# Redesigning a minibinder against a DUF192 protein

The target was a DUF192 domain-containing protein from *Cryptosporangium*.

Target sequence: MKVLGWHGTPVTGVRLLDTELTVVVSPQDDGLPVHDGPPALDGVLVPVDGSWRHGLSIARACLPFAPAALRLSEPPSELCLLECGYADVGIVVGDEVVLAPRPRRTASGSRRTIDRALRGELERVLSASSAG

Starting minibinder: MNEEEVKEELARQIDEVDYGLTPKQRKLLRKALRAGVRVVNIEVKKGEGSPEYAKAVKKYKKLYDEMKKKQAEAAEDVLGFLMIAWEILEAAAQ

Structure prediction before any mutation:
Amino acid sequence: MKVLGWHGTPVTGVRLLDTELTVVVSPQDDGLPVHDGPPALDGVLVPVDGSWRHGLSIARACLPFAPAALRLSEPPSELCLLECGYADVGIVVGDEVVLAPRPRRTASGSRRTIDRALRGELERVLSASSAG
Amino acid sequence: MNEEEVKEELARQIDEVDYGLTPKQRKLLRKALRAGVRVVNIEVKKGEGSPEYAKAVKKYKKLYDEMKKKQAEAAEDVLGFLMIAWEILEAAAQ
């Protein structure tokens, strides 16, 4: 997702809330991405297969940990644009940025469960890729 | 649940949250939430292309933008409540 300014390594197949996401892991000089501690994240890309509202809900859940954007197959409706803009969630249609994400940083106790789920899935996917 | 029942239930739930709002600000919050539920109902029943939808979105946008100026935390929660409204109204439409 270089069009979003996310120059890290895209990792597909990361599952959260029954949806496969693409997580862009920030560049590293050494070591395996899943080796010690959590890697920094450039962003999370949420594919929209059906309702953009479901995708937005997932993207909002990820905002404490990384910038987020929806990937749509067709242009967003006026309401989708408004709601994503209100939530600081970006929009990509195909490979074109329609709305740039805005990073949010919140310290929240409620984010721990989602953070663990996201990080666990990322580590699982990266370990499988390294072994393969 | 129908549109009016969803409006009443979600207004009741958001009224339980203390945002430190004046009565006038609370009234605006309820108006914005209800306008949002109206948009969601049209979206579910008629899709996003009807003139009725466009009119409802314009009303929602006006109220939301006004509310957000003084009630940023409440405005954020309205986005979450509209997701709930969508889930309920989608289920009712099946």

All structures here were modeled, and every effect on binding is an estimate untested by experiment.

## 1. V57W+W86R

The V57W+W86R variant was predicted to bind far less tightly than the reference, meaning the best design so far, here the starting sequence. Binder Val57, in helix 3, had rested against target Glu78, and binder Trp86, in helix 4, against target Ser51 and Arg53. The variant could not be placed reliably. An arginine near target Arg53 may have caused charge repulsion, though the bulky new tryptophan could also have contributed.

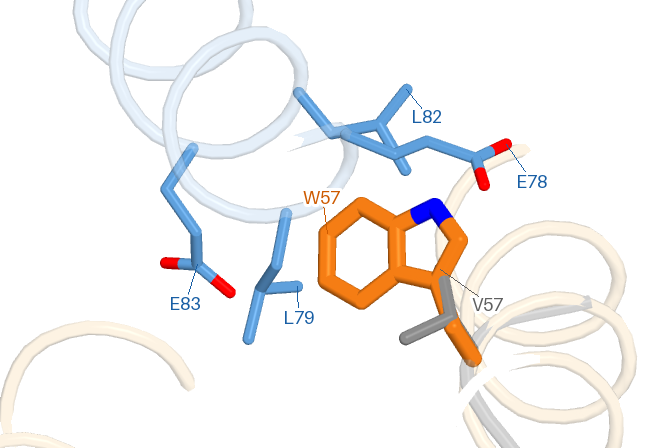
V57W laid onto the reference pose near target Glu78 and Leu79, with the old side chain gray, the new one orange and target residues blue. These views use one predicted model apiece and draw its polar contacts as dashes; the text counts only contacts that most of the models share.

## 2. Y64W+L82E

Y64W+L82E was a large regression in predicted binding. Binder Tyr64, in helix 3, had packed against target Tyr86, while binder Leu82, in helix 4, only grazed target Arg53 and Glu83. No dependable pose emerged. A larger ring may have fitted poorly, or the new carboxylate may have been repelled by target Glu83.

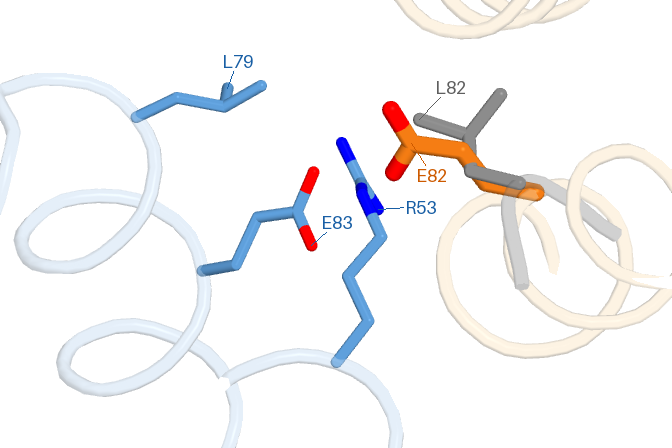
Binder L82E beside target Arg53, Leu79 and Glu83.

## 3. Y60R+Y64M

If tested, Y60R+Y64M would be expected to fall far behind the reference. Binder Tyr60, in helix 3, had lain against target Leu79 and Glu83 and hydrogen-bonded to the latter, while binder Tyr64 met target Tyr86. The variant's placement was uncertain. Exchanging both rings for flexible chains plausibly removed a firm surface for the target helix to rest on.

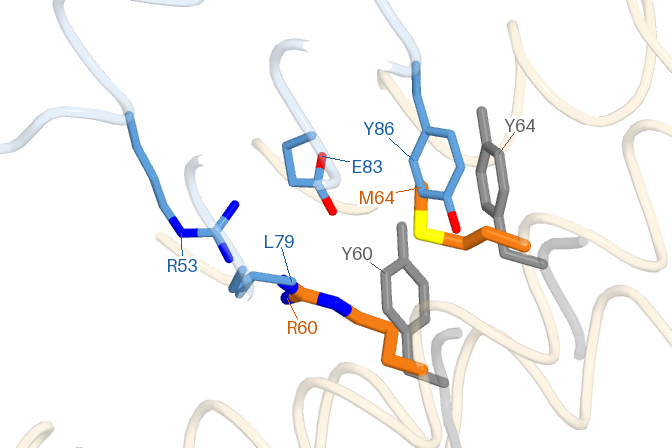
Y60R+Y64M laid onto the reference pose, with target Arg53, Leu79, Glu83 and Tyr86.

## 4. L79F+L82E

The computed effect of L79F+L82E on binding was strongly unfavorable. Binder Leu79, in helix 4, had nestled against target Arg60, Tyr86 and Ala87, and binder Leu82 lay near target Arg53 and Glu83. With no trustworthy complex to inspect, crowding by phenylalanine and repulsion of the added glutamate both remained possible causes.

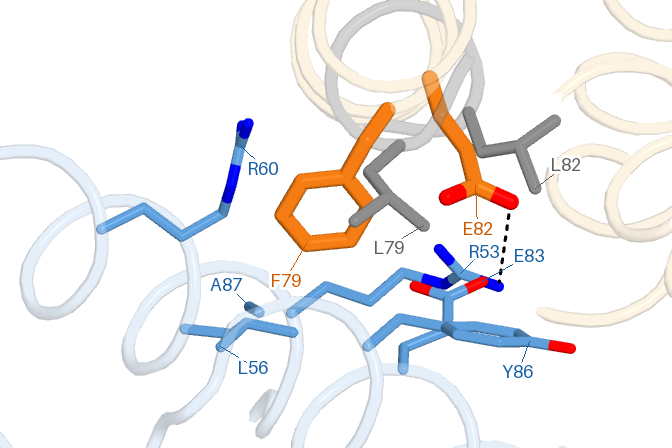
Binder L79F+L82E among target Arg53, Arg60, Glu83, Tyr86 and Ala87.

## 5. E76N+L79F

With E76N+L79F, the binder was predicted to grip the target far more loosely. Binder Glu76, in helix 4, had formed salt bridges with target Arg60 and Arg104, plus a backbone hydrogen bond with that Arg60. Neutral asparagine cannot form salt bridges. However, this variant shared both L79F and the lack of a reliable pose with the previous one, so the lost charge could not be singled out.

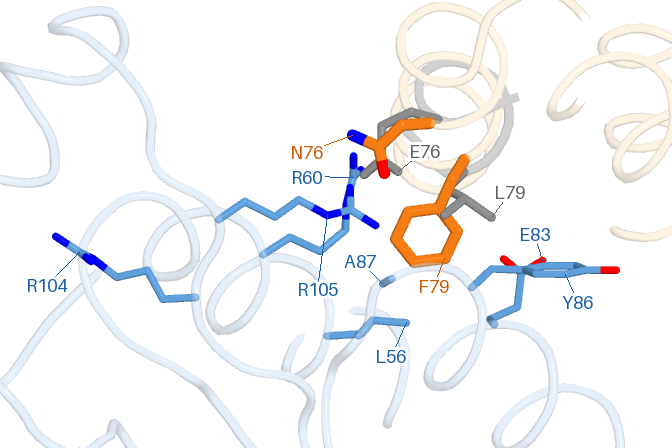
Binder E76N+L79F near target Arg60, Tyr86, Ala87 and Arg104.

## 6. Q71N+E76D

The Q71N+E76D variant was predicted to bind more tightly and became the reference. Binder Asp76 kept the salt bridges to target Arg60 and Arg104 and the backbone hydrogen bond. Binder position 71, in a loop, made no lasting target contact before or after, and binder Val57 lost its packing against target Glu78.

The contacts did not explain the gain. Aspartate offers the same charge on a shorter, less flexible chain, which might have helped, but neither replacement was tried alone.

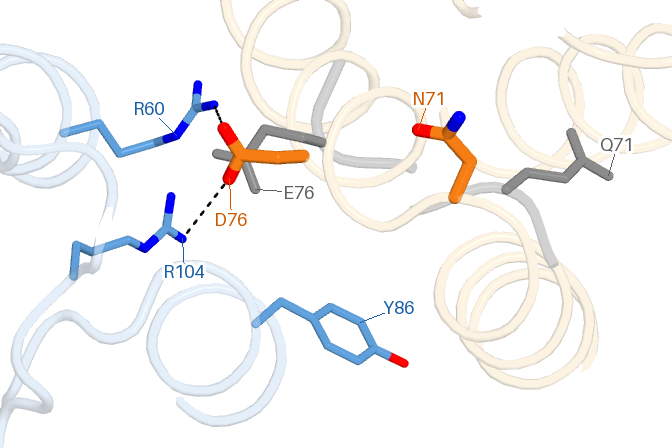
Q71N+E76D with target Arg60, Tyr86 and Arg104.

## 7. E43I+L82F

E43I+L82F was a step back from the new reference in modeled binding. In helix 2, binder Glu43 had formed a salt bridge with target Arg53, whereas isoleucine merely brushed target Leu79. Binder Phe82 packed against target Leu79 and Glu83, where leucine had made little contact.

Elsewhere, binder Trp86 gained packing, Met83 changed partners and Val39 lost packing, while binder Glu48 lost its hydrogen bond to target Ser77. The added nonpolar contact apparently did not repay the lost polar interactions.

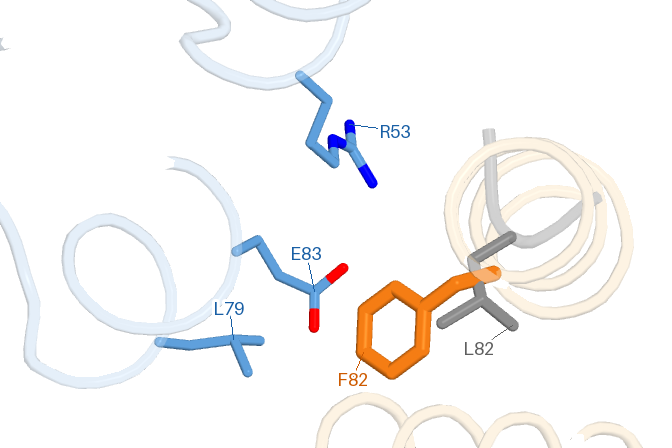
Binder L82F beside target Arg53, Leu79 and Glu83.

## 8. V57F+Y60W

In a binding test, V57F+Y60W would be expected to come out ahead, and it became the reference, carrying Q71N+E76D along. Binder Val57 had only skimmed target Leu82, but Phe57 packed against target Glu78 and Leu79. Binder Tyr60 had by now been resting on target Leu82 and Tyr86, hydrogen-bonded to Glu83. Tryptophan gave up that bond and covered target Leu79 and Leu82.

The pose shifted. Binder Glu43 gained packing against target Arg53, and binder Glu48 gained packing and a hydrogen bond with target Trp52. Binder Val39 loosened from target Leu79, and binder Tyr64 and Asp65 lost their interactions with target Tyr86. Broad aromatic faces plausibly suited the target's leucines, though the credit belonged to the pair.

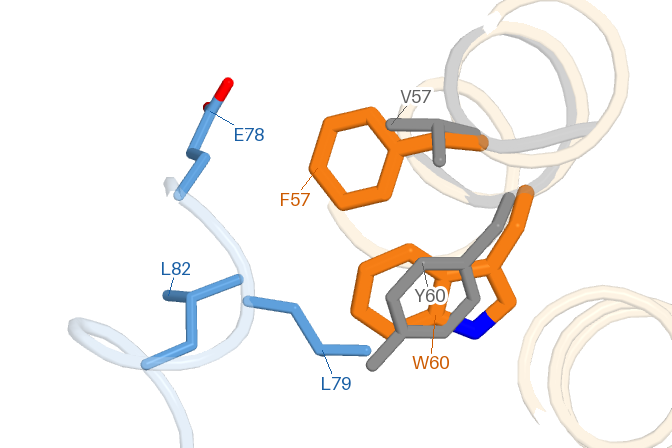
V57F+Y60W with target Glu78, Leu79 and Leu82, the old binder laid onto the new pose.

## 9. F57L+E90W

F57L+E90W had a strongly unfavorable predicted effect on binding. Binder Leu57 still met target Glu78 but exchanged target Leu79 for Leu82. In helix 4, binder Glu90 had grazed target His54, and tryptophan found no steady partner.

The pose shifted again, restoring some earlier packing but undoing the gains of binder Glu43 and Glu48 at target Arg53 and Trp52. The phenylalanine may have helped hold the more favorable orientation, although E90W could also have disturbed it.

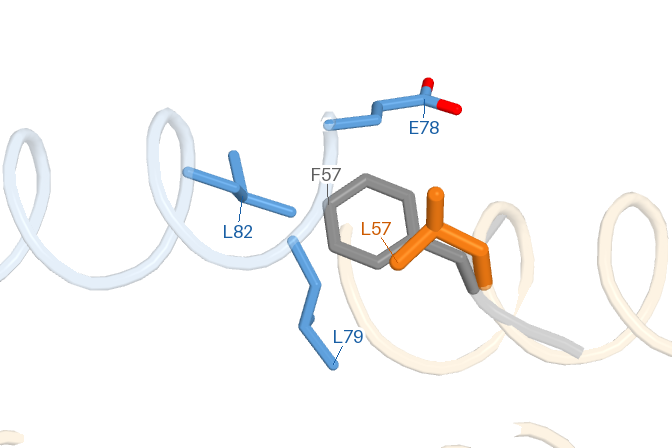
F57L with target Glu78, Leu79 and Leu82, the old binder laid onto the new pose.

## 10. E43K+L82I

Once E43K+L82I was made, the modeled grip was far weaker than that of the reference. Binder Glu43 had both packed and paired its charge with target Arg53, while binder Leu82 remained marginal. No convincing pose was found. Charge reversal seemed the likelier cause, since lysine would set a positive charge against the arginine.

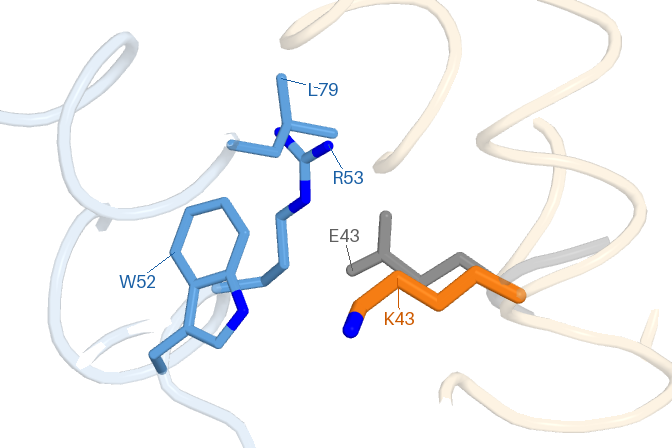
E43K laid onto the reference pose near target Trp52, Arg53 and Leu79.

## 11. E16G+F81Y

The E16G+F81Y variant was predicted to bind about as well as the reference and was not kept. Neither binder position 16, in helix 1, nor 81, in helix 4, engaged the target steadily before or after. That probably explained the tolerance, even though glycine generally makes a helix less stable.

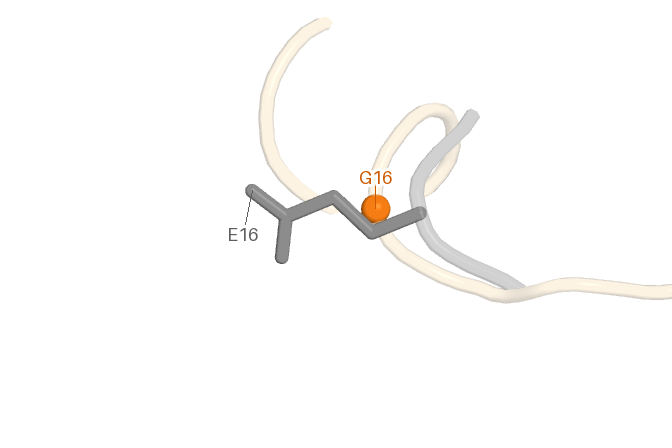
E16G, with no target residue close enough to be drawn.

## 12. K61G+D76T

K61G+D76T marked a steep decline in computed binding. Binder Lys61, in helix 3, had formed a salt bridge with target Glu78 and leaned on target Leu82. In the current reference, binder Asp76 rested against target Tyr86.

The variant adopted a different pose, with binder Gly61 scarcely reaching target Arg116 and binder Thr76 against target Leu17. Losing both the charge and the hydrocarbon stem of lysine may have released the original site, with a possible contribution from threonine.

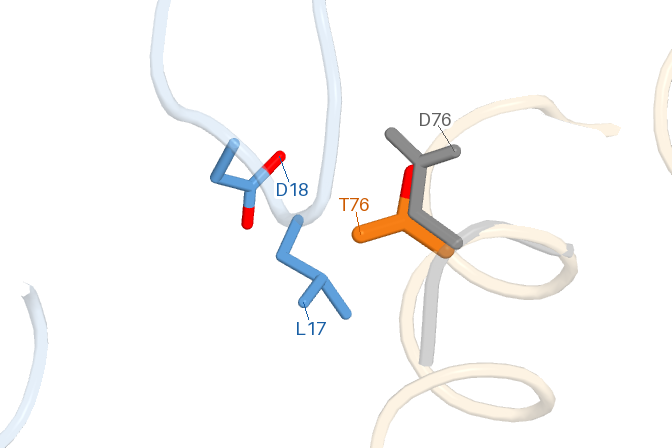
D76T near target Leu17 and Asp18, the old binder laid onto the new pose.

## 13. V39F+E48H

If assayed, V39F+E48H would be expected to trail the reference by a wide margin. In helix 2, binder Phe39 turned a glancing contact with target Leu79 into real packing. Binder Glu48, in a loop, had hydrogen-bonded to target Trp52 and Ser77 and lain against the tryptophan, but histidine held no steady contact. The carboxylate, which can accept several hydrogen bonds, was probably worth more than the new packing.

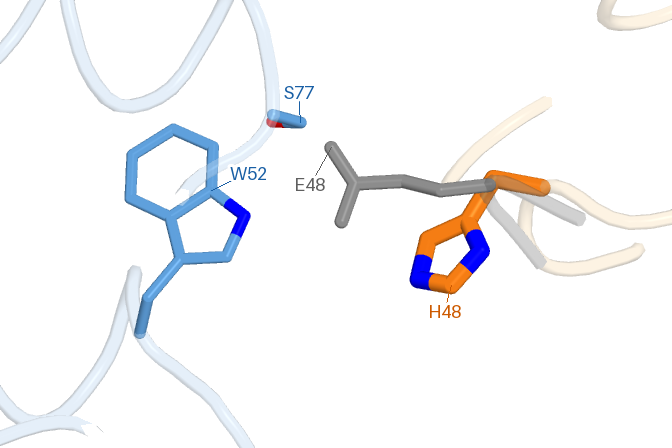
E48H beside target Trp52 and Ser77.

## 14. W60V+W86L

The modeled effect of W60V+W86L on binding was severely unfavorable. Binder Trp60 had covered target Leu79 and Leu82, and binder Trp86 had lain against target Arg53 and His54. The variant had no well-defined placement. Smaller aliphatic side chains presumably could not span these surfaces, and leucine lacks the aromatic face that often suits arginine and histidine.

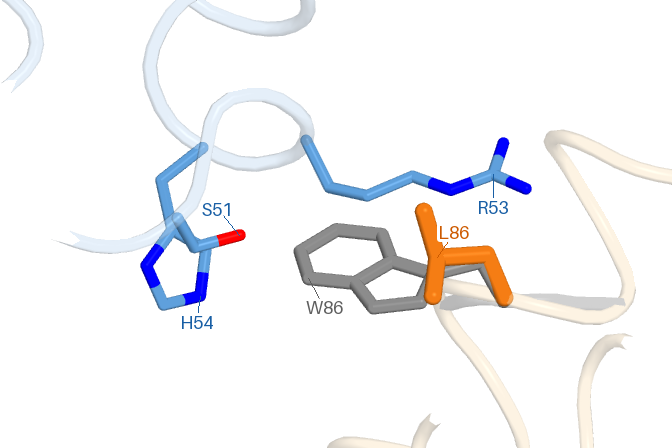
Binder W86L laid onto the reference pose near target Ser51, Arg53 and His54.

## 15. L79Y+M83R

The L79Y+M83R variant was predicted to bind much less tightly. In the reference, binder Leu79 fitted against target Leu82, Glu83 and Tyr86, and binder Met83, a turn along helix 4, against target Leu56. Modeling gave no reliable arrangement. A bulkier ring and a charged group may both have been hard to bury where nonpolar chains had fitted.

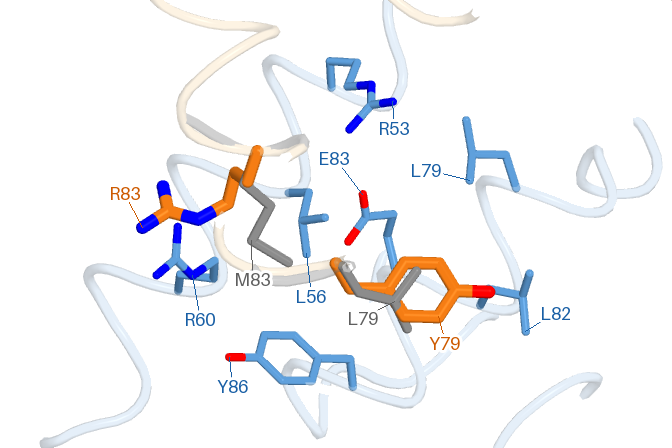
Binder L79Y+M83R laid onto the reference pose among target Arg53, Leu56, Arg60, Leu82, Glu83 and Tyr86.

## 16. E48F+F57H

E48F+F57H was a major setback in predicted binding, and its pose was unresolved. Phenylalanine could not reproduce the hydrogen bonds from binder Glu48 to target Trp52 and Ser77. Histidine offered a smaller, more polar ring where binder Phe57 had met target Glu78 and Leu79. Either change could have accounted for the loss.

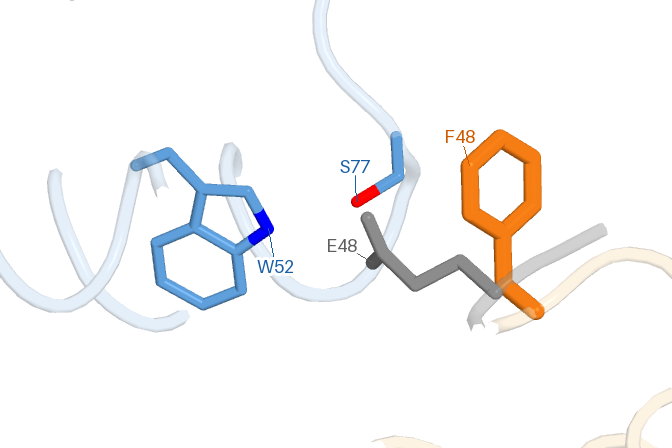
E48F laid onto the reference pose beside target Trp52 and Ser77.

## 17. E43L+E48L

Put to the test, E43L+E48L would be expected to finish far behind the reference. The replacements removed the carboxylates through which binder Glu43 paired with target Arg53 and binder Glu48 bonded to target Trp52 and Ser77. No credible pose remained. As with earlier changes at these positions, the result suggested that this patch needed polar partners.

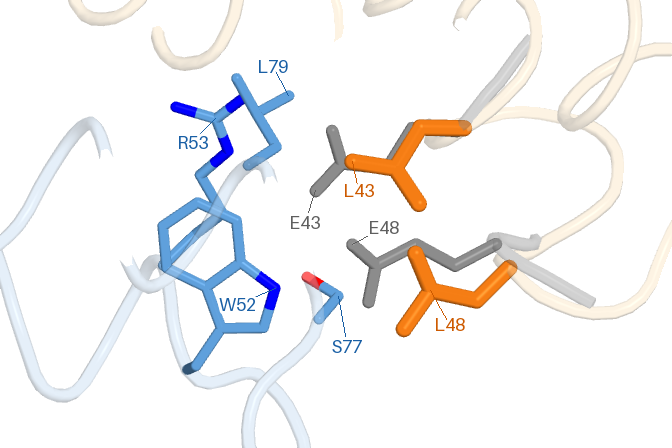
E43L+E48L laid onto the reference pose with target Trp52, Arg53, Ser77 and Leu79.

## 18. D76N+W86Y

The predicted effect of D76N+W86Y on binding was essentially null, so the reference stayed. Binder Asn76 packed against target Tyr86 as aspartate had, suggesting that the charge was dispensable in this pose. The binder's new Tyr86 retained packing on target Arg53 but not His54.

Binder Glu87 gained a salt bridge to target Arg60, while binder Leu79 lost its packing on target Glu83. Keeping a ring at binder position 86 may have preserved what arginine and leucine could not.

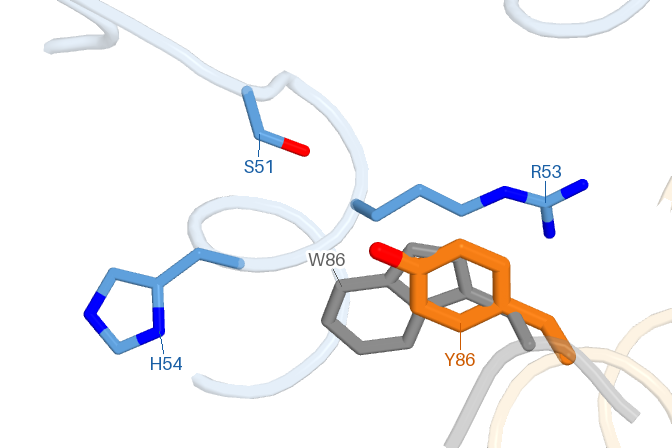
Binder W86Y beside target Ser51, Arg53 and His54.

## 19. R34M+D77E

With R34M+D77E, the binder was expected to grip about as tightly as the reference, which was retained. Binder position 34, in helix 2, had no persistent target contact with either side chain. Binder position 77, in helix 4, kept its charge and only brushed target Tyr86 in both forms, so the interface probably changed little.

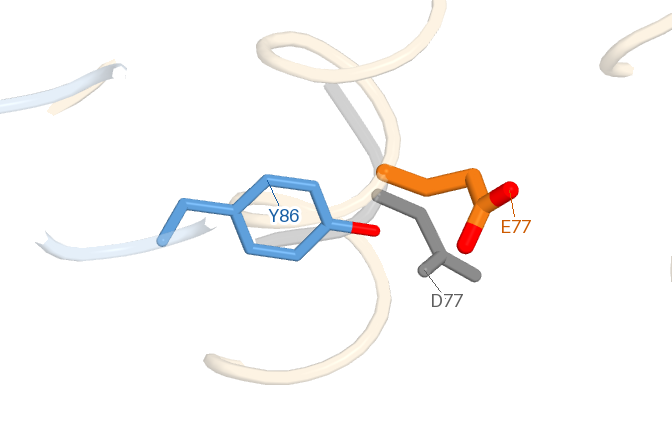
D77E near target Tyr86.

## The final design

The best design overall was variant 8, combining V57F+Y60W+Q71N+E76D. It was predicted to bind far better than the starting minibinder, and its interface was modeled with confidence.

Final sequence: MNEEEVKEELARQIDEVDYGLTPKQRKLLRKALRAGVRVVNIEVKKGEGSPEYAKAFKKWKKLYDEMKKKNAEAADDVLGFLMIAWEILEAAAQ

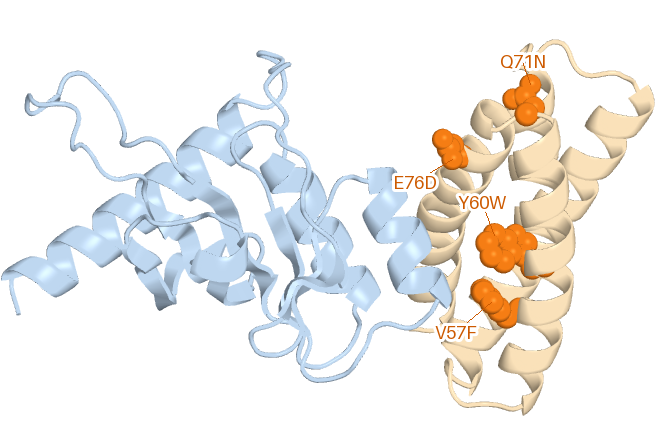
The whole final complex, with the target pale blue, the binder pale orange and side chains that differ from the start as orange spheres.

## What this target wants from a binder

The predictions favored aromatic cover for the target helix bearing Glu78, Leu79 and Leu82. Binder Phe57, Trp60 and Tyr64 supplied it, with binder Lys61 pairing with target Glu78. On binder helix 4, they favored nonpolar Leu79 against target Leu82, Glu83 and Tyr86, and methionine at 83 against target Leu56. Binder position 86 suited an aromatic ring against target Arg53, and position 76 a short aspartate or asparagine beside target Tyr86.

They also favored keeping binder Glu43 opposite target Arg53 and binder Glu48 by target Trp52 and Ser77. Every variant that replaced either lost predicted binding, even when it gained packing elsewhere.

Because replacements came in pairs, these single-position preferences remain inferences. On that basis, the models argued against placing like charges near target Arg53 or Glu83, stripping away binder Lys61, shrinking the aromatics at binder positions 57 and 60, and putting a ring at binder position 79. Replacements confined to positions with little or no target contact brought no predicted gain.